The starting design is an 82-residue minibinder, modelled with two helices and the loop between them lying against the strands and loops of its target, a CBM2 domain-containing protein from Micromonosporaceae.

Target sequence: MGAWSVDTPDVRGTYRVVQSFRDGFIGEILIKNTAGSDRAWTVRLDFPAGVGELRNQWLEGQPQPVFTQVDGEFVWRSTVDVRPGSTVSLRFQFGRVNAAPVPSVCTVNDAPCAFP

Starting binder: MLREFYDYLKNNSFRDAYKKFGKEQFKEFYRKMKEEGVLSADLADFYIKRAEKIDDSYFYIYGGENNKNYILEKLEEYFERQ

Predicted starting complex, target first:
Amino acid sequence: MGAWSVDTPDVRGTYRVVQSFRDGFIGEILIKNTAGSDRAWTVRLDFPAGVGELRNQWLEGQPQPVFTQVDGEFVWRSTVDVRPGSTVSLRFQFGRVNAAPVPSVCTVNDAPCAFP
Amino acid sequence: MLREFYDYLKNNSFRDAYKKFGKEQFKEFYRKMKEEGVLSADLADFYIKRAEKIDDSYFYIYGGENNKNYILEKLEEYFERQ
Repeated sequence: MGAWSVDTPDVRGTYRVVQSFRDGFIGEILIKNTAGSDRAWTVRLDFPAGVGELRNQWLEGQPQPVFTQVDGEFVWRSTVDVRPGSTVSLRFQFGRVNAAPVPSVCTVNDAPCAFP
Repeated sequence: MLREFYDYLKNNSFRDAYKKFGKEQFKEFYRKMKEEGVLSADLADFYIKRAEKIDDSYFYIYGGENNKNYILEKLEEYFERQ
């Protein structure tokens, strides 16, 4: 058994649009820890030009992450680790979109997000 | 009523506004914003639904400066077109 088959990331994100409005949308990155121990996470998110301003962001029912913006890229860092087998839901509200709200960058701990 | 909401948010956090006005008044502010076209109907309904869950613990977890600034912006646009 080679090492390559076990390189699946222990912390994985799945991106989806939760709700669309005429003047914006709410997206979600669902973060799952499949490791046997607690894991911290960092999310990086960006969109193509034409997505509106960030209007809201939160971690659903959890202590809030540290949020910052670096060179236009949105970054969240966990403040509480995710327990083994658990998920947390990171949500954000952006303004008006001229195209589909599909990220140009979506990573959790440097692993690309899945798109269902 | 929307002037009072705006004036308070201009100088205070969302958390402090929640403590001052309470859950029911927050829902009424959003309903009025819906009626006046400050927020789209779907977005206002979303905010009303989330306001039902506000308490000190949940507010600390939920919402923040981005959302406060967005609400202030929408109210400013509304007042300017009066």

Binder helix 4 covers a nonpolar patch: Asp42, Leu43 and Phe46 gather around target Phe21, and Phe46 also reaches target Ile26 and Trp58. The binder's loop follows the target from Trp58 to Gln64, and helix 5 lies along target Leu54, Arg55 and Asn56.

All structures and binding outcomes here come from calculation, with nothing measured. Each variant makes substitutions in the best binder so far, called the template, and is compared with it.

## Positions 43 and 50

What happens on changing leucine 43 to lysine and arginine 50 to glutamate? The original side chains rest on target Phe21 and Trp58, respectively.

Predicted affinity falls sharply, and no reliable pose emerges. A charge may be costly beside the nonpolar ring of Phe21, though the charge reversal at 50 could also be responsible.

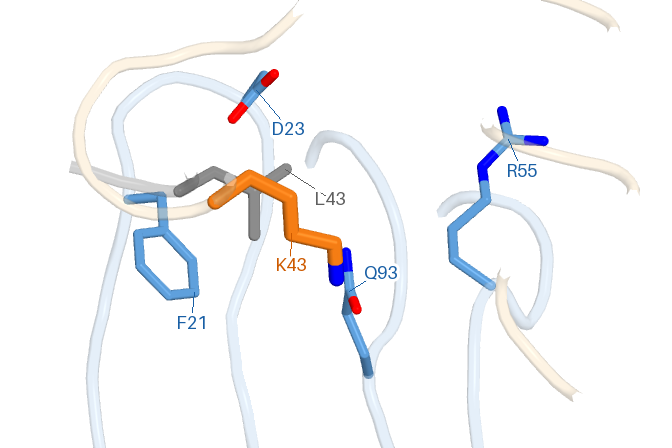
Leucine 43 to lysine, overlaid on the template's pose, with the old side chain gray, the new one orange, and target Phe21, Asp23, Arg55 and Gln93 blue. These views use one predicted model apiece and draw its polar contacts as dashes; only those that persist from model to model count as bonds in the text.

## Positions 47 and 73

How does the binder respond to tyrosine 47 to phenylalanine with glutamate 73 to glutamine? Tyr47 touches and hydrogen-bonds to target Gln93, while Glu73 sits near the like charge of target Glu53.

The pair is strongly disfavored by the calculation, leaving the binder's placement uncertain. Losing the tyrosine hydroxyl may outweigh any relief of repulsion, but neither change is tested alone.

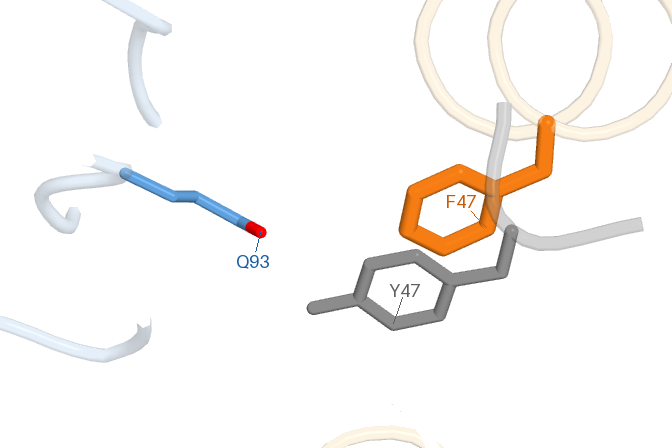
Tyrosine 47 to phenylalanine beside target Gln93.

## Positions 47 and 70

What follows from tyrosine 47 to threonine and tyrosine 70 to phenylalanine? Tyr47 bonds to target Gln93, and Tyr70, in helix 5, lies against target Arg55.

Predicted binding is much weaker, with no dependable pose. Threonine has a hydroxyl but is probably too short to reach Gln93. The share due to position 70 cannot be separated here.

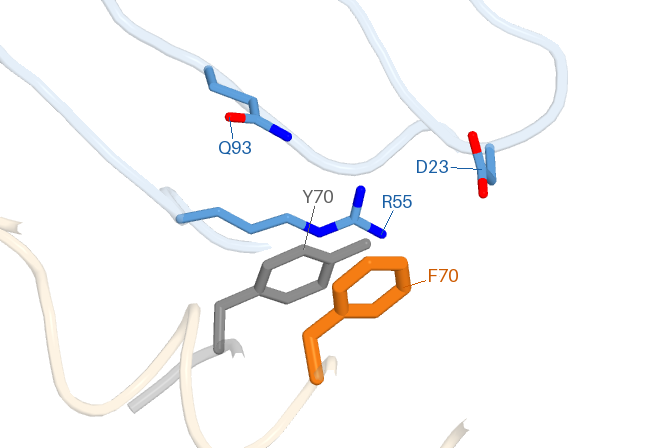
Tyrosine 70 to phenylalanine near target Asp23, Arg55 and Gln93.

## Positions 59, 61 and 62

What comes of three loop substitutions, phenylalanine 59 to tyrosine, isoleucine 61 to serine and tyrosine 62 to phenylalanine? Phe59 has no steady partner, and Tyr62 leans on target Trp58. Ile61 contacts target Gly61, Gln62 and Gln64, with a backbone hydrogen bond to the last.

Predicted affinity rises, and this variant becomes the template. Tyr59 meets target Pro63, Ser61 grazes target Trp58, Leu59, Gln62 and Gln64, and Phe62 touches target Asn56 as well as Trp58. A smaller residue at 61 may let the loop settle differently, but the gain belongs to the set.

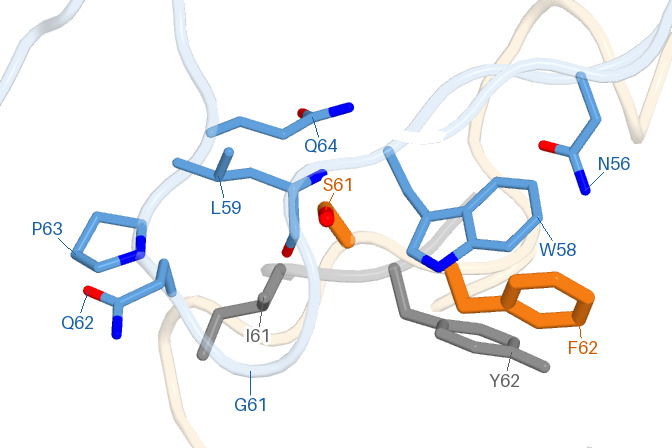
Isoleucine 61 to serine and tyrosine 62 to phenylalanine, with target Asn56, Trp58 and the loop through Gln64.

## Position 43

What does leucine 43 to threonine do by itself, at the helix 4 contact with target Phe21?

The calculation disfavors it. Thr43 only brushes target Phe21, Asp23, Arg55 and Gln93, suggesting that a shorter, more polar side chain covers the aromatic ring less well.

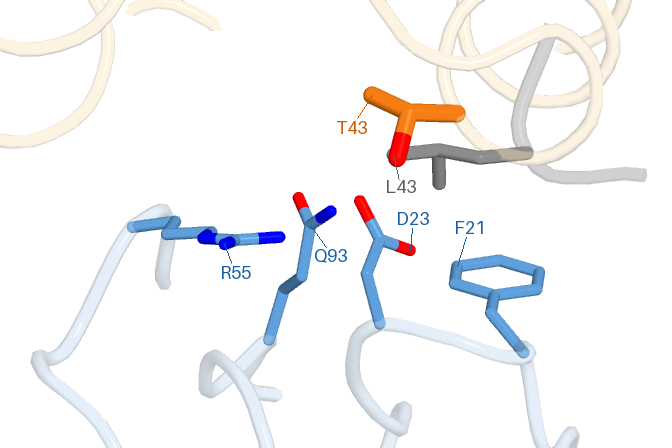
Leucine 43 to threonine among target Phe21, Asp23, Arg55 and Gln93.

## Positions 43 and 62

How do leucine 43 to serine and phenylalanine 62 to glutamate fare? Leu43 touches target Phe21, and Phe62 lies on target Asn56 and Trp58.

Predicted affinity falls steeply, and the binder cannot be placed with confidence. Both substitutions remove nonpolar surface next to a target ring, which plausibly loosens helix and loop together.

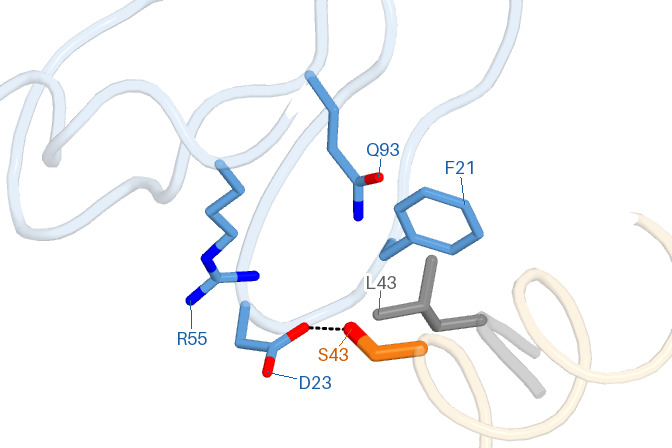
Leucine 43 to serine facing target Phe21, Asp23, Arg55 and Gln93.

## Positions 62, 67 and 70

What about phenylalanine 62 to tryptophan, asparagine 67 to aspartate and tyrosine 70 to aspartate? Phe62 contacts target Asn56 and Trp58. Asn67 also touches Asn56 and hydrogen-bonds to the backbone of target Arg55, the residue under Tyr70.

This variant is heavily disfavored by the calculation and has no trustworthy pose. Aspartate lacks both asparagine's side-chain donor and tyrosine's ring, and tryptophan may crowd the loop, so any of the three could contribute.

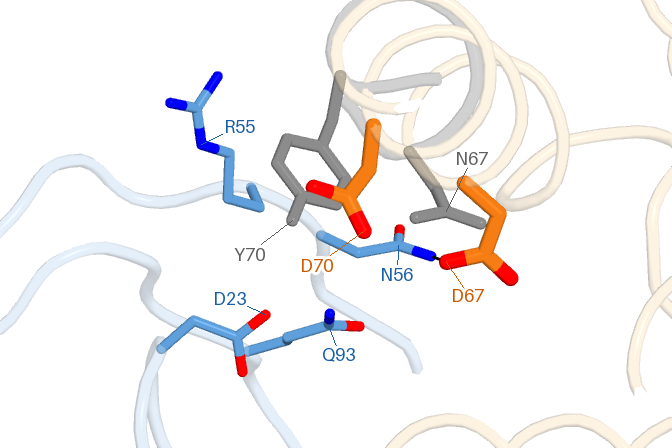
Asparagine 67 to aspartate and tyrosine 70 to aspartate, with target Asp23, Arg55, Asn56 and Gln93.

## Positions 50 and 59

What is the effect of arginine 50 to lysine with tyrosine 59 to histidine? In this template, Arg50 forms a salt bridge with target Glu60, and Tyr59 rests on target Pro63.

Predicted binding is about the same, so the template stays. Lys50 keeps the bridge and touches target Trp58, His59 has no steady contact, and binder Ser40 loses its hydrogen bond to target Asp23. Either positive side chain seems able to serve Glu60.

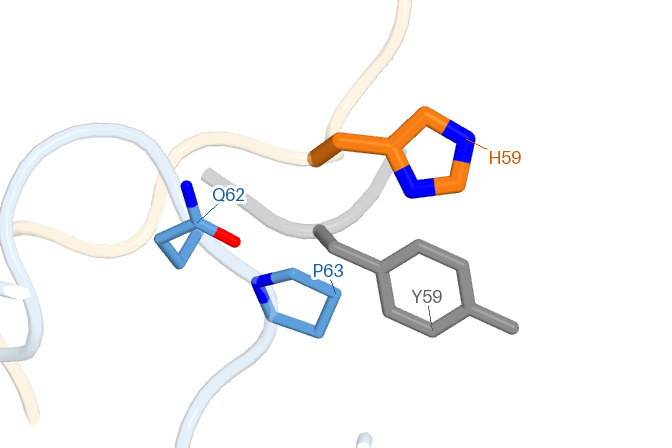
Tyrosine 59 to histidine beside target Gln62 and Pro63.

## Positions 10, 59 and 62

Where do lysine 10 to glutamate, tyrosine 59 to lysine and phenylalanine 62 to methionine lead? Lys10, in helix 1, has no steady target contact, while the two rings meet target Pro63 and target Asn56 and Trp58, respectively.

Predicted binding is weaker. Glu10 remains unengaged, Lys59 skims target Leu59, Gly61 and Gln62, and Met62 hardly reaches Asn56. Flexible chains probably replace the packing of flat rings poorly.

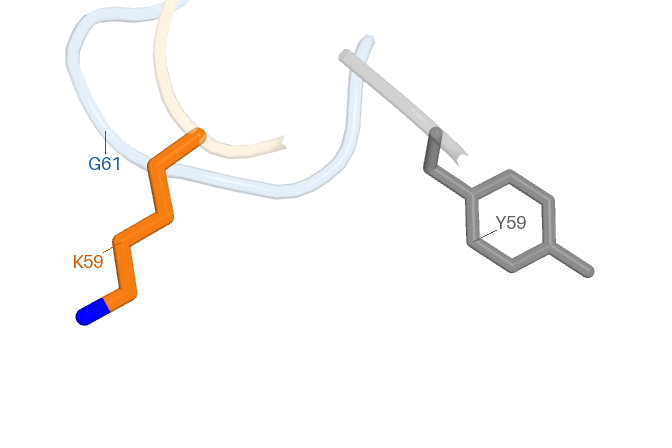
Tyrosine 59 to lysine near target Gly61, with the template overlaid on the variant's pose.

## Positions 59 and 70

What if rings are exchanged, tyrosine 59 to phenylalanine and tyrosine 70 to tryptophan? The tyrosines contact target Pro63 and Arg55, respectively.

Predicted affinity falls. Phe59 makes no lasting contact, while Trp70 still lies on Arg55. The cost may come from leaving Pro63 or from fitting a larger ring at 70.

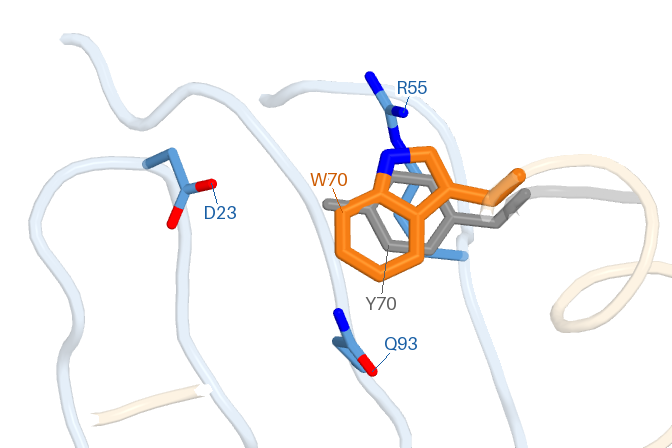
Tyrosine 70 to tryptophan with target Asp23, Arg55 and Gln93.

## Positions 59, 62 and 70

How do tyrosine 59 to lysine, phenylalanine 62 to methionine and tyrosine 70 to phenylalanine combine? The old rings sit on target Pro63, on target Asn56 and Trp58, and on target Arg55, in that order.

The combination is disfavored by the calculation. Lys59 runs along target Gly61, Gln62 and Pro63, its backbone bonding to target Gln64, and Phe70 keeps Arg55, but Met62 disengages. Binder Lys53 gains a salt bridge to target Glu60, while Ser40 loses its bond to target Asp23 and Tyr47 its packing on target Gln93. Poor contact in both methionine variants suggests that position 62 needs its ring.

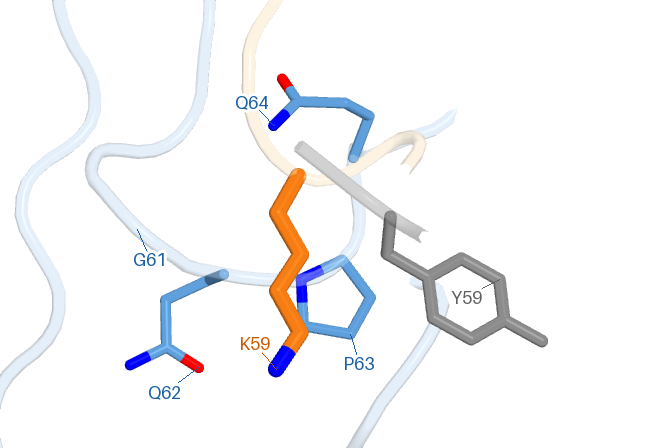
Tyrosine 59 to lysine alongside target Gly61, Gln62, Pro63 and Gln64.

## Positions 46 and 63

What results from phenylalanine 46 to histidine and glycine 63 to arginine? Phe46 nestles among target Phe21, Ile26 and Trp58, and Gly63, in the loop, lightly touches target Asn56.

Predicted binding is far weaker, and no pose is convincing. Histidine may be too polar for that patch, or the loop may need glycine's small size and flexibility.

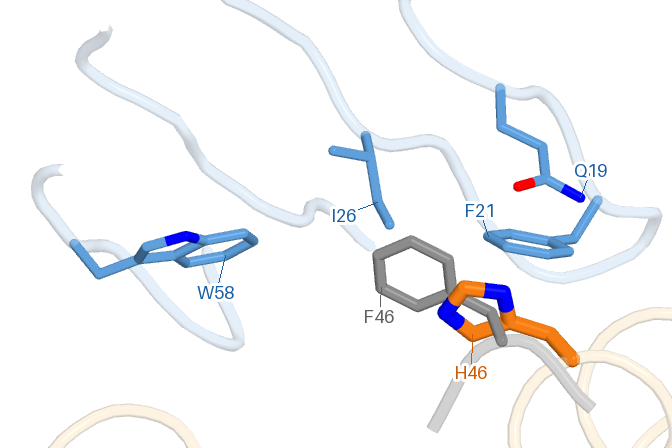
Phenylalanine 46 to histidine among target Gln19, Phe21, Ile26 and Trp58.

## Positions 46, 47 and 62

And phenylalanine 46 to histidine with tyrosine 47 to valine and phenylalanine 62 to tyrosine? Phe46 covers the nonpolar patch, Tyr47 bonds to target Gln93, and Phe62 meets target Asn56 and Trp58.

There is a large fall in predicted affinity, with no reliable pose to inspect. Valine cannot make tyrosine's hydrogen bond, and His46 is again a suspect, though the effects are entangled.

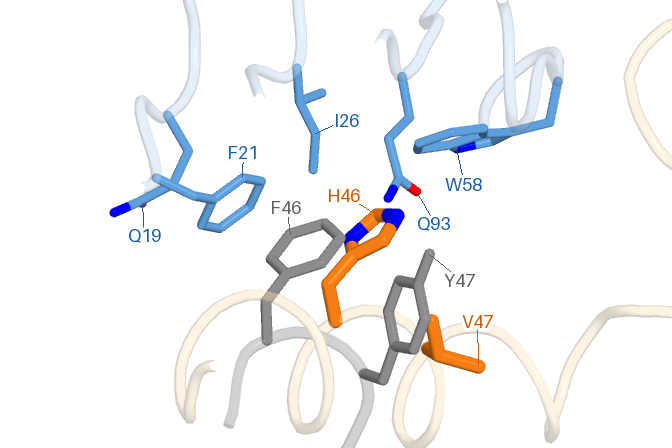
Phenylalanine 46 to histidine and tyrosine 47 to valine, with target Phe21, Ile26, Trp58 and Gln93.

## Positions 66 and 70

What happens in helix 5 with asparagine 66 to leucine and tyrosine 70 to phenylalanine? Asn66 touches target Leu54, and Tyr70 target Arg55.

The calculation favors this variant, which becomes the template. Both new residues keep the same partners, so contacts alone do not explain the gain. Leucine plausibly suits nonpolar Leu54 better than an amide does, and the hydroxyl at 70 appears dispensable.

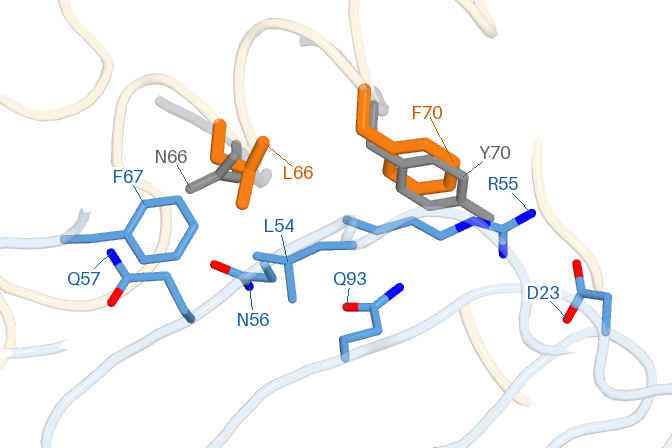
Asparagine 66 to leucine and tyrosine 70 to phenylalanine along target Leu54, Arg55 and Asn56.

## Position 43 again

How does leucine 43 to tyrosine fare, where the leucine presses against target Phe21?

Predicted binding is much weaker. Tyr43 leaves Phe21 to touch and hydrogen-bond to target Gln93. Binder Tyr47 gains a bond to target Asn56, and Ser61 loses its packing on target Gln64. The new hydrogen bonds apparently cannot repay the loss of leucine's nonpolar fit.

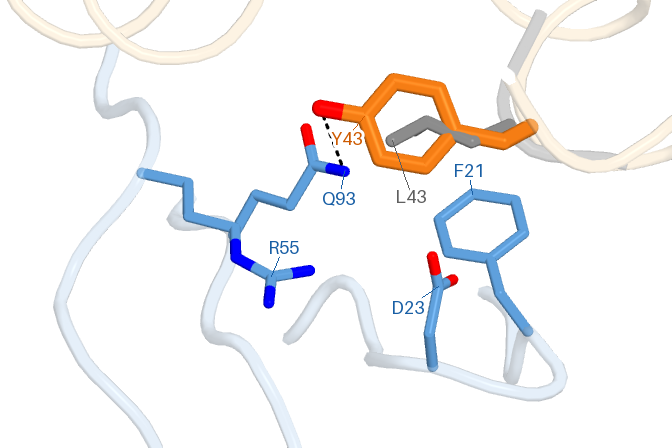
Leucine 43 to tyrosine with target Phe21, Asp23, Arg55 and Gln93.

## Positions 47, 66 and 70

What do tyrosine 47 to phenylalanine, leucine 66 to lysine and phenylalanine 70 to methionine bring? The old residues engage target Gln93, Leu54 and Arg55, respectively.

The set is strongly disfavored by the calculation, and its pose is uncertain. Every variant that replaces Tyr47 has fared this way, hinting that its hydrogen bond matters, but a charge beside Leu54 and the lost ring at 70 may also count.

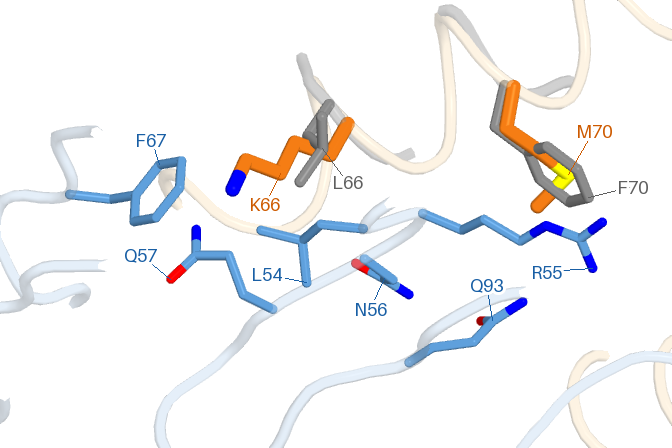
Leucine 66 to lysine and phenylalanine 70 to methionine, overlaid on the template's pose near target Leu54, Arg55 and Asn56.

## Position 67

What does asparagine 67 to histidine change? Asn67, in helix 5, hydrogen-bonds to the backbone of target Arg55 and rests on target Asn56.

Predicted affinity falls. His67 keeps the Asn56 contact but loses the bond, probably because its ring cannot place a donor where the amide does.

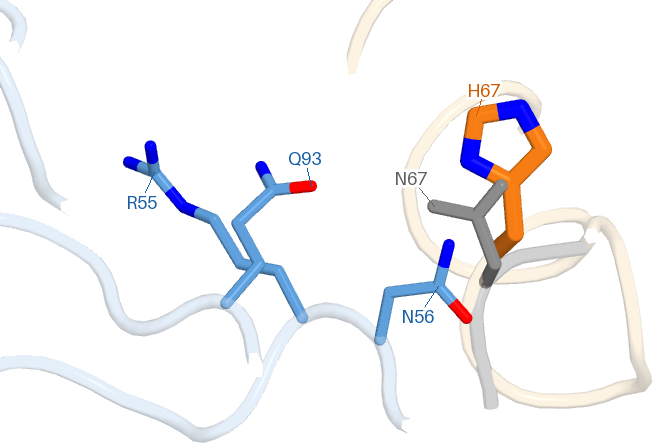
Asparagine 67 to histidine near target Arg55, Asn56 and Gln93.

## Position 64

What comes of glycine 64 to threonine, at a loop position that only grazes target Asn56?

Predicted binding is stronger, and the substitution is kept. Thr64 hydrogen-bonds to Asn56, and the backbone of binder Phe62 gains a bond to the same residue. Threonine likely supplies a polar partner while steadying the loop.

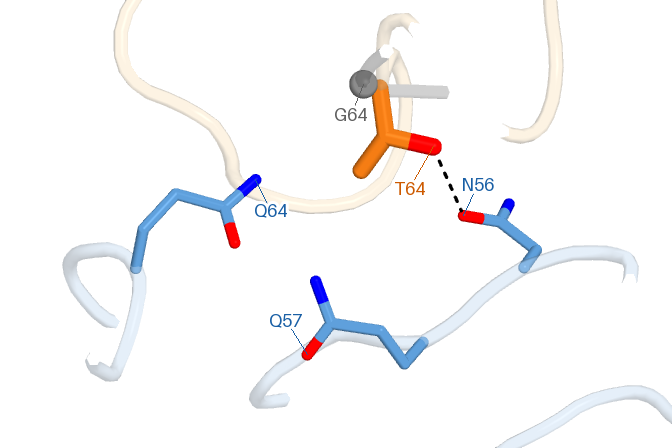
Glycine 64 to threonine with target Asn56, Gln57 and Gln64.

## What the predictions favor

The Thr64 variant is the best overall, with a confidently modelled interface and far stronger predicted binding than the start. It also carries Tyr59, Ser61, Phe62, Leu66 and Phe70.

Final binder: MLREFYDYLKNNSFRDAYKKFGKEQFKEFYRKMKEEGVLSADLADFYIKRAEKIDDSYYYSFGTELNKNFILEKLEEYFERQ

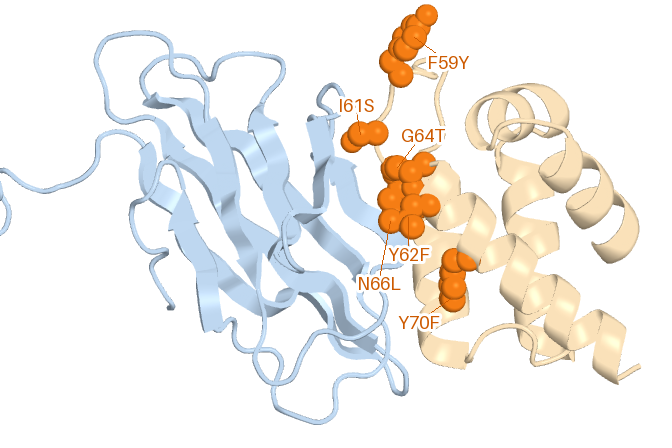
The whole final complex, with the target pale blue, the binder pale orange, and side chains that differ from the start as orange spheres.

On helix 4, the predictions favor leucine at 43 against target Phe21, phenylalanine at 46 among target Phe21, Ile26 and Trp58, tyrosine at 47 bonding to target Gln93, and a positive charge at 50 for target Glu60. Nearby, binder Ser40 bonds to target Asp23, and Asp42 to the backbone of target Arg22.

In the loop, they favor serine at 61, which in the final model bonds to the backbones of target Leu59 and Gln62, phenylalanine at 62 on target Trp58, and threonine at 64 for target Asn56. Helix 5 is best served by nonpolar leucine at 66 on target Leu54, asparagine at 67 for the backbone of target Arg55, and a phenyl ring at 70 against that arginine.

Single substitutions argue against threonine or tyrosine at 43 and histidine at 67. With less certainty, since the changes come in groups, the predictions also disfavor replacing Tyr47, giving up the rings at 62 and 70, and putting polar or charged side chains against the target's nonpolar patch.